# Minibinder design against a Pseudomonadota core-binding domain protein

The target was the core-binding (CB) domain-containing protein from Pseudomonadota.

Target sequence: MSFYRDLLTEQYGSEIGSIVGCGLDRLERKVSSIEIQEAVQFYEANKITINHEAINHRREAVANFVREQFY

Starting binder sequence: SRQRRRIRELRYAISDLFFALMRMPRNGRSPKDRAAVRRLYAELERLSAEVSEDSPSGREVKEMANLVLAMARSMQ

The two are predicted to dock like this:
Amino acid sequence: MSFYRDLLTEQYGSEIGSIVGCGLDRLERKVSSIEIQEAVQFYEANKITINHEAINHRREAVANFVREQFY
Amino acid sequence: SRQRRRIRELRYAISDLFFALMRMPRNGRSPKDRAAVRRLYAELERLSAEVSEDSPSGREVKEMANLVLAMARSMQ
């Protein structure tokens, strides 16, 4: 069963289709547009936060590495 | 094939953890909710380790697993 996977892949791409859509399909019930929107918004909000944290941690790791090489 | 089955199982585990994180109560986490997340987190790590990076599909699904694992860690 892949209705929500296919629907969300078409609208948002394969990543959201696989994470959110497949999960919705496994509920084996009709899922409201509000529930779908909430799940997609949760995914996007957390992905943005994690990307920002990863960038900051990488910048700090590089700075520490450079500092150790020269001091 | 064995790798295609592993990839499919990993996708299910990714979605299961994602939805467990989404459904956690706003007013703090019960011991039951935390235990469920820990169980799903461990299962996801186990399944991800069994998927090969030799194929684009394997690499893609492991990347998605890493994303949801990171979500779980940030919400602790």

All structures and binding outcomes described here were computed, and none was measured.

## Charged residues around the interface

The first design carried Arg11Glu in binder helix 1, where the arginine only grazed target Ser18. It ranked better than the starting binder and became the running best. Glu11 formed a salt bridge with target Arg5, so reversing the charge probably helped by giving that positive side chain a complementary partner.

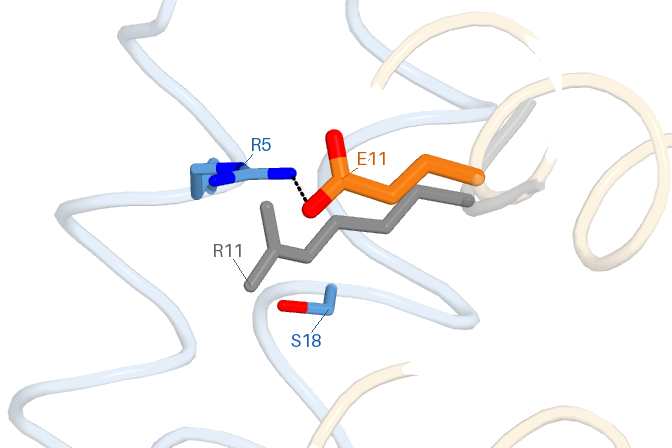
Arg11Glu beside target Arg5 and Ser18, with the old side chain gray, the new one orange and target residues blue. Dashes in these pictures mark polar contacts in a single prediction; the discussion ignores those that don't recur across predictions.

Ser74Arg replaced a helix 3 serine that made only glancing contact with target Asn46 and Glu53. The calculation favored this design, and the replacement was kept. Arg74 lay against target Thr49 and Glu53 and formed a salt bridge with the latter. Its length and charge apparently let it engage a carboxylate that serine could hardly reach.

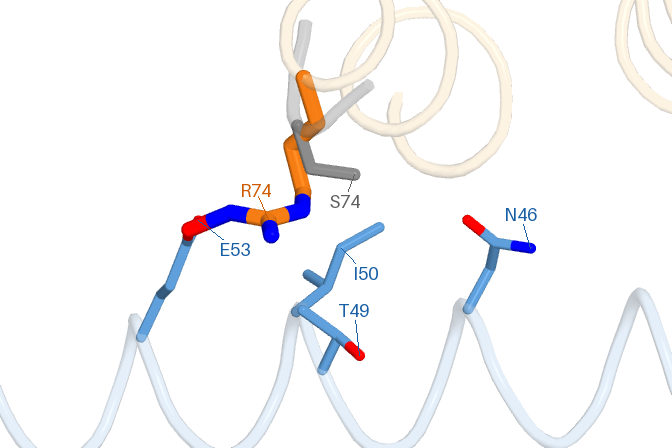
Ser74Arg with target Asn46, Thr49, Ile50 and Glu53.

Asp16Phe and Arg26Tyr were made together in helix 1. Binder Asp16 had a salt bridge with target Arg26, while the binder's own Arg26 had no consistent partner. The design was far inferior by the score and was dropped. It could not be placed reliably on the target. Losing the salt bridge was a plausible cause, but this design did not separate the two replacements.

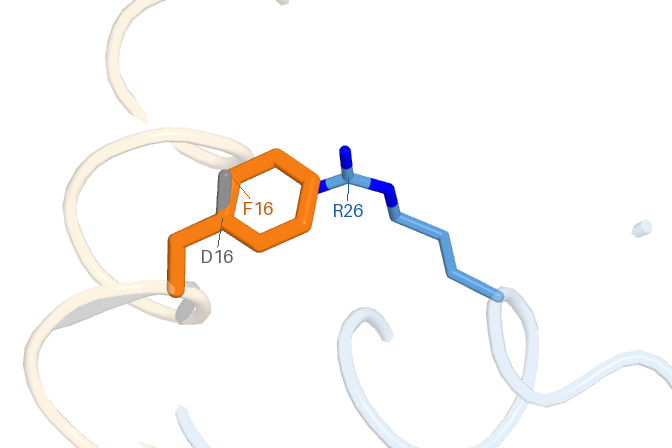
Asp16Phe near target Arg26, overlaid on the earlier design's pose.

## Helix 3 near target Glu15

Met64Phe put an aromatic ring where a flexible methionine had rested on target Glu15, Ser18 and Ile19. This design was predicted to bind much more weakly than the running best, so methionine stayed. Phe64 kept those neighbours and added target Ser14. Although some contacts formed elsewhere, binder Tyr12 lost its backbone hydrogen bond to target Arg26, binder Phe18 left target Ala39, and binder Leu67 left target Tyr43. In these surroundings, the rigid ring may have fitted only at the expense of other packing.

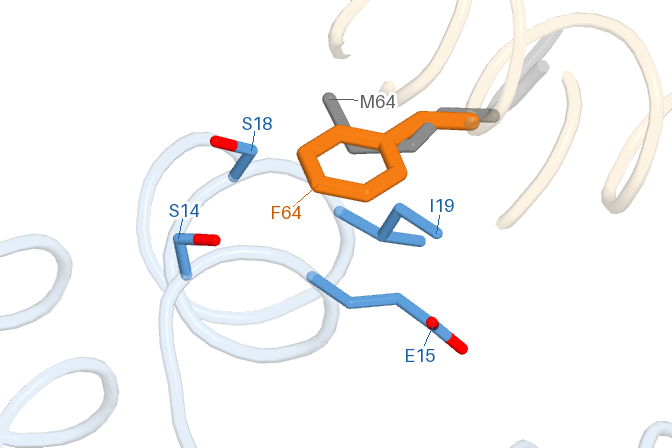
Met64Phe with target Ser14, Glu15, Ser18 and Ile19.

Leu67Arg changed a leucine one turn along the helix that touched target Tyr43, Lys47 and Ile50. The design ranked worse and was set aside. Arg67 kept target Ile50 and formed a salt bridge with target Glu15, but gave up the tyrosine and lysine. The new charge pair probably did not repay the loss of leucine's nonpolar packing.

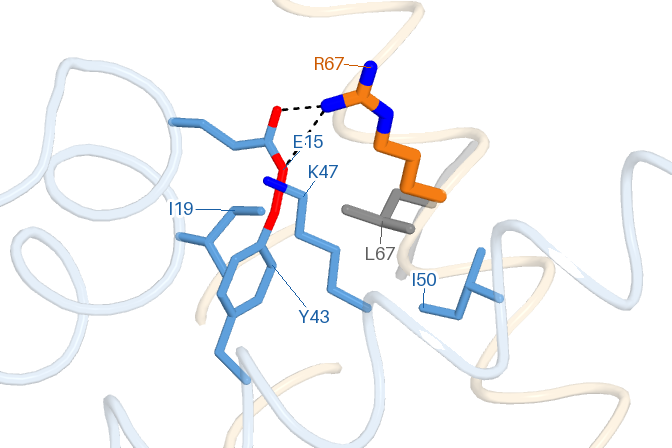
Leu67Arg among target Glu15, Ile19, Tyr43, Lys47 and Ile50.

## Helix 1 along target Ser18 to Arg26

Ile14Tyr enlarged a helix 1 side chain that sat against target Ile19. The score was essentially unchanged, and the running best kept isoleucine. Tyr14 still touched target Ile19, and it both contacted and hydrogen-bonded to target Ser18. Nearby binder residues gained contacts too, but binder Glu60 lost its hydrogen bond to target Ser14, so gains and losses may have cancelled.

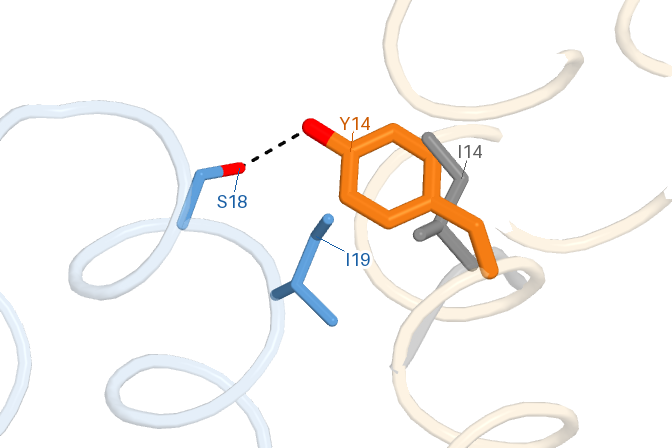
Ile14Tyr with target Ser18 and Ile19.

Ile14Leu exchanged the same isoleucine, still against target Ile19, for its isomer. The calculation strongly disfavored the design, which was discarded. No dependable bound structure emerged, so contacts could not explain why leucine failed where tyrosine was tolerated. Side-chain shape may have mattered more here than hydrophobicity alone.

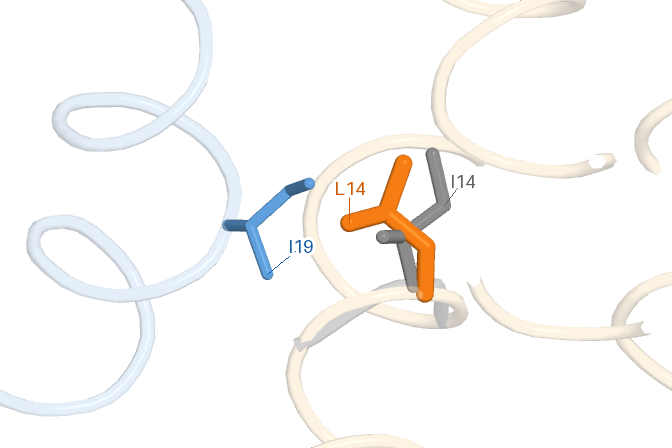
Ile14Leu beside target Ile19, superimposed on the earlier design's pose.

Phe19Gln replaced a helix 1 ring that covered target Val20, Gly23, Leu24 and Ala39. Predicted binding was much weaker, and phenylalanine was retained. The variant's position on the target was uncertain. Glycine leaves a shallow hollow on a helix, here bordered by aliphatic side chains, and a flexible, polar amide was probably a poor substitute for the ring lying in it.

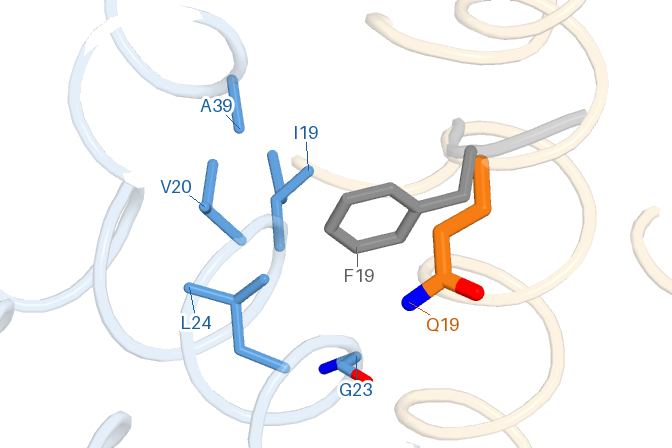
Phe19Gln on the earlier design's pose, with target Ile19, Val20, Gly23, Leu24 and Ala39.

Ile14Phe, Ser15Asn and Asp16Gln altered consecutive binder residues. The isoleucine touched target Ile19, the serine hydrogen-bonded to the backbone of target Ser18 and Ile19, and the aspartate paired with target Arg26. The design ranked far worse and was not kept. It gave no trustworthy complex. Removing the charge or crowding the serine's close approach to the backbone could have contributed, as could the new ring, but no single replacement could be blamed.

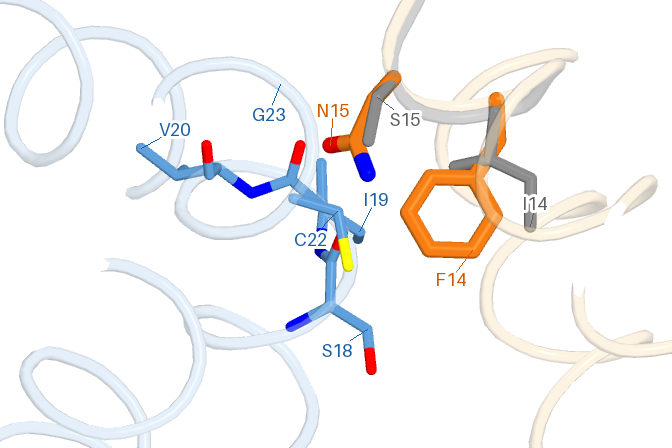
Ser15Asn and Ile14Phe on the earlier design's pose, with target Ser18, Ile19, Val20, Cys22 and Gly23.

## The hydrophobic face and its surroundings

Met22Leu in helix 1 was combined with Glu63Arg in helix 3. The methionine contacted target Ala39 and Phe42, and the glutamate had no lasting contact with the target. This design was superior by the score, and both replacements entered the running best. Leu22 kept the methionine's partners, while Arg63 formed a salt bridge with target Glu15 despite lying near the positive target Lys47. Binder Tyr12 gained target Cys22, and binder Glu60 lost its hydrogen bond to target Ser14. The new charge pair was a plausible source of the gain, although neither replacement was tested alone.

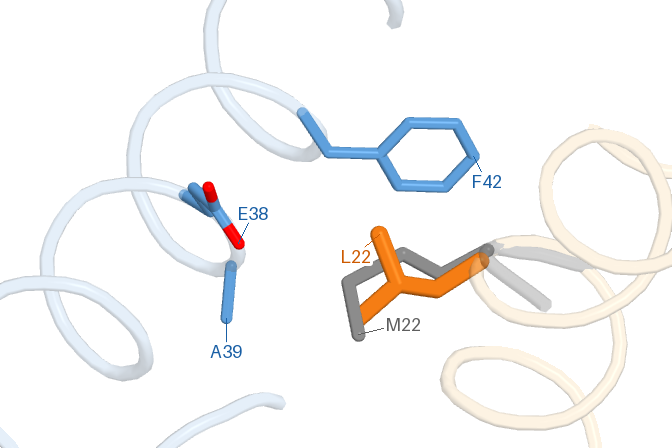
Met22Leu with target Glu38, Ala39 and Phe42.

Tyr12Asn shortened a helix 1 residue that leaned on target Cys22 and Arg26 and made a backbone hydrogen bond to that arginine. The result was far inferior by the score, so tyrosine remained. No binding arrangement was predicted with confidence. Asparagine was probably too small and polar to replace the broad surface that the ring offered the cysteine and arginine.

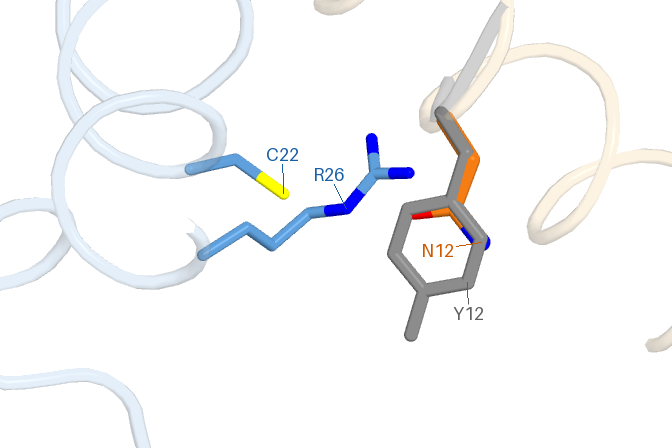
Tyr12Asn near target Cys22 and Arg26, overlaid on the earlier design's pose.

Phe19Tyr and Ala70Val each added a little bulk. The phenylalanine lay over target Val20, Gly23, Leu24 and Ala39, and the helix 3 alanine touched target Ile50. The pair was strongly disfavored by the calculation and was dropped. With no reliable complex to inspect, the cause stayed open. Burying a hydroxyl in a nonpolar patch could have been costly, but valine also suits helices less well than alanine and might have crowded the target isoleucine.

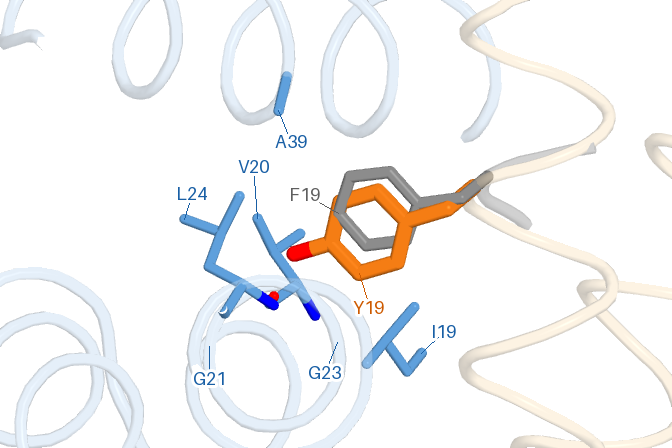
Phe19Tyr on the earlier design's pose, with target Ile19, Val20, Gly21, Gly23, Leu24 and Ala39.

Asp54Ser changed a binder loop residue with no persistent target contact. The design ranked far worse than the running best, which kept aspartate. Ser54 also had no regular partner, yet the binder shifted on the target. Binder Tyr12 lost its contact with target Cys22 and its backbone hydrogen bond to target Arg26, and binder Arg63 lost its salt bridge to target Glu15. Contacts at the loop did not explain this, though the aspartate may have helped position the binder's helices.

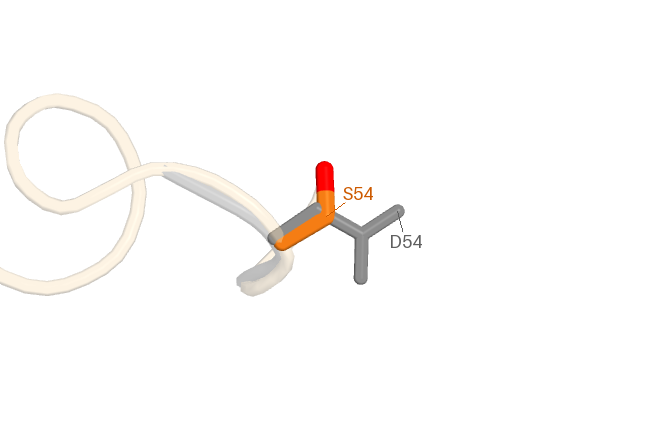
Asp54Ser with the old binder overlaid on the new pose and no target residue near enough to draw.

Leu21Gln, Met64Leu and Met71Ser spanned both contacting helices. Binder Leu21 touched target Phe42, binder Met64 touched target Glu15, Ser18 and Ile19, and binder Met71 touched target Tyr43, Asn46 and Lys47. The design was predicted to bind far more weakly and was discarded. In a shifted pose, Gln21 met target Ile50, Leu64 kept only target Glu15, and Ser71 merely brushed target Ile50. Binder Phe18 lost target Val20 and Phe42, and binder Arg8 approached the like-charged target Arg5. Making two hydrophobic residues polar probably undermined the central packing, though the individual effects were not isolated.

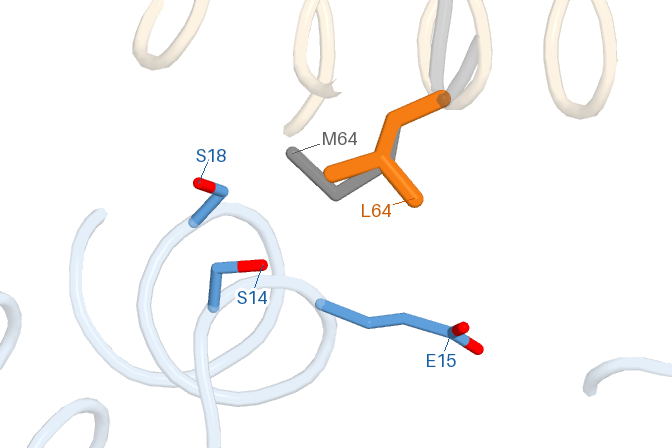
Met64Leu with target Ser14, Glu15 and Ser18, the old binder superimposed on the new pose.

## Around target Ile19 and Phe42

Ile14Tyr, Pro25His and Met64Phe were made together. The isoleucine rested on target Ile19, the helix 1 proline had no stable target contact, and the methionine lay against target Glu15, Ser18 and Ile19. This design was predicted to bind more tightly, and all three replacements were carried forward. Tyr14 hydrogen-bonded to target Ser18 and touched both it and Ile19, His25 reached target Phe42, and Phe64 covered target Ser14, Glu15, Ser18 and Ile19. Binder Glu11 and Ser15 gained target Cys22 and binder Leu22 gained target Glu38, while binder Leu67 lost target Tyr43, Lys47 and Ile50.

Alone, Ile14Tyr had been neutral and Met64Phe strongly disfavored. The two rings may have fitted better together, or replacing proline may have steadied the helix while adding a contact. The binder had also acquired Leu22 and Arg63 since those designs, so the credit could not be assigned.

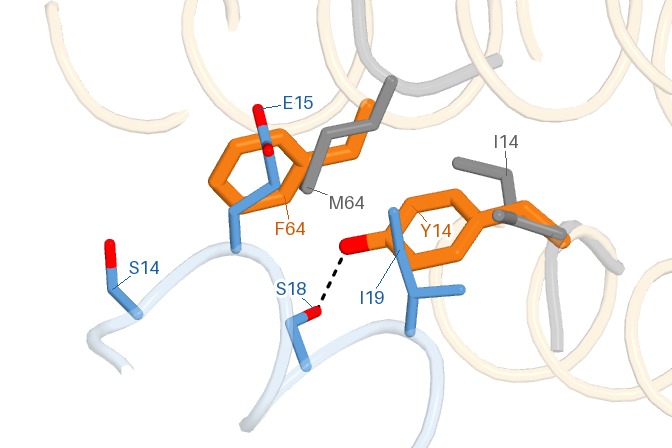
Met64Phe and Ile14Tyr with target Ser14, Glu15, Ser18 and Ile19.

Tyr12Ile and Phe18Leu exchanged two helix 1 rings for aliphatic side chains. The tyrosine contacted target Cys22 and Arg26, and the phenylalanine sat among target Ile19, Val20, Ala39, Phe42 and Tyr43. The design ranked about level with the running best and was not adopted. Ile12 retained only packing against target Arg26, and Leu18 kept all the ring's partners except target Ala39. Nonpolar bulk seemed to preserve enough of the interface, in contrast to the earlier asparagine at binder position 12.

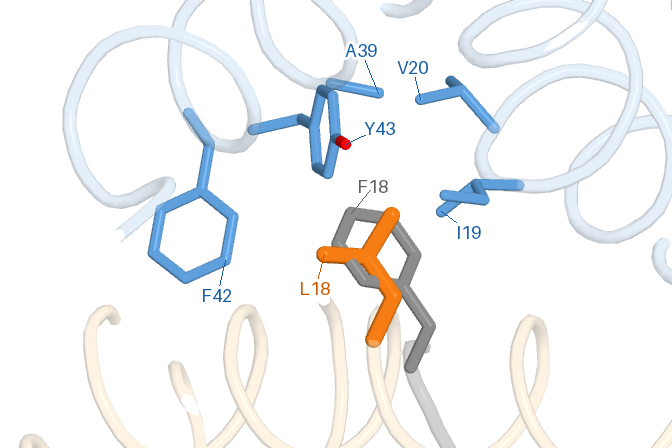
Phe18Leu among target Ile19, Val20, Ala39, Phe42 and Tyr43.

Arg26Tyr was then made alone, at a binder arginine that by now formed a salt bridge with target Glu38. The calculation strongly disfavored it, and arginine stayed. The variant had no well-defined placement on the target. Loss of the charge pair was a reasonable explanation here. However, the earlier design containing Arg26Tyr had fared badly before that pair appeared, so tyrosine itself might also have been unsuitable.

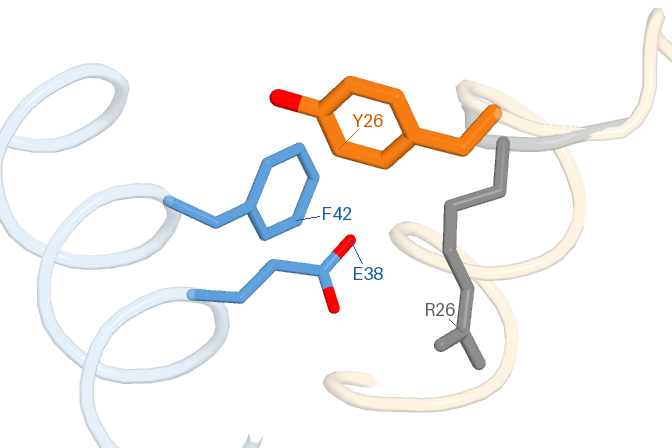
Arg26Tyr near target Glu38 and Phe42, overlaid on the earlier design's pose.

## The whole interface

The best design overall carried Arg11Glu, Ile14Tyr, Met22Leu, Pro25His, Glu63Arg, Met64Phe and Ser74Arg. It ranked far better than the starting binder, and its interface was predicted with confidence.

Final binder sequence: SRQRRRIRELEYAYSDLFFALLRMHRNGRSPKDRAAVRRLYAELERLSAEVSEDSPSGREVKRFANLVLAMARRMQ

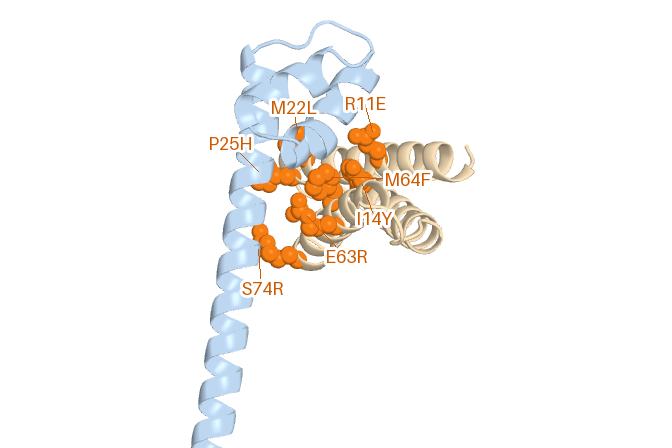
The final complex, with the target pale blue, the binder pale orange and side chains that differ from the start as orange spheres.

The predictions favored a hydrophobic centre on binder helices 1 and 3. Binder Phe19 covered the target surface around Gly23, while binder Phe18, Leu21, Leu22, His25 and Met75 gathered around target Phe42. Binder Met71 extended the packing to target Tyr43 and Ile50. Binder positions 12 and 18 accepted either their original rings or large aliphatic side chains. Over target Ser18 and Ile19, binder Tyr14 and Phe64 were favored only in a combination that included His25.

Around that centre, the predictions favored complementary charges. In the best design, acidic binder residues at 11 and 16 faced target Arg5 and Arg26, and binder arginines at 26, 63 and 74 faced target Glu38, Glu15 and Glu53, respectively. Single replacements supported the choices at 11, 26 and 74 most directly.

By the same predictions, the binder changes to avoid were glutamine at 19, asparagine at 12, leucine at 14, tyrosine at 26, arginine at 67 and serine at loop position 54. Tyrosine at 19, loss of the acid at 16 and polar residues at 21 and 71 were suspect, but appeared only alongside other replacements. New salt bridges were favored where the old side chain had made little contact, and disfavored in the one case where the bridge displaced hydrophobic packing.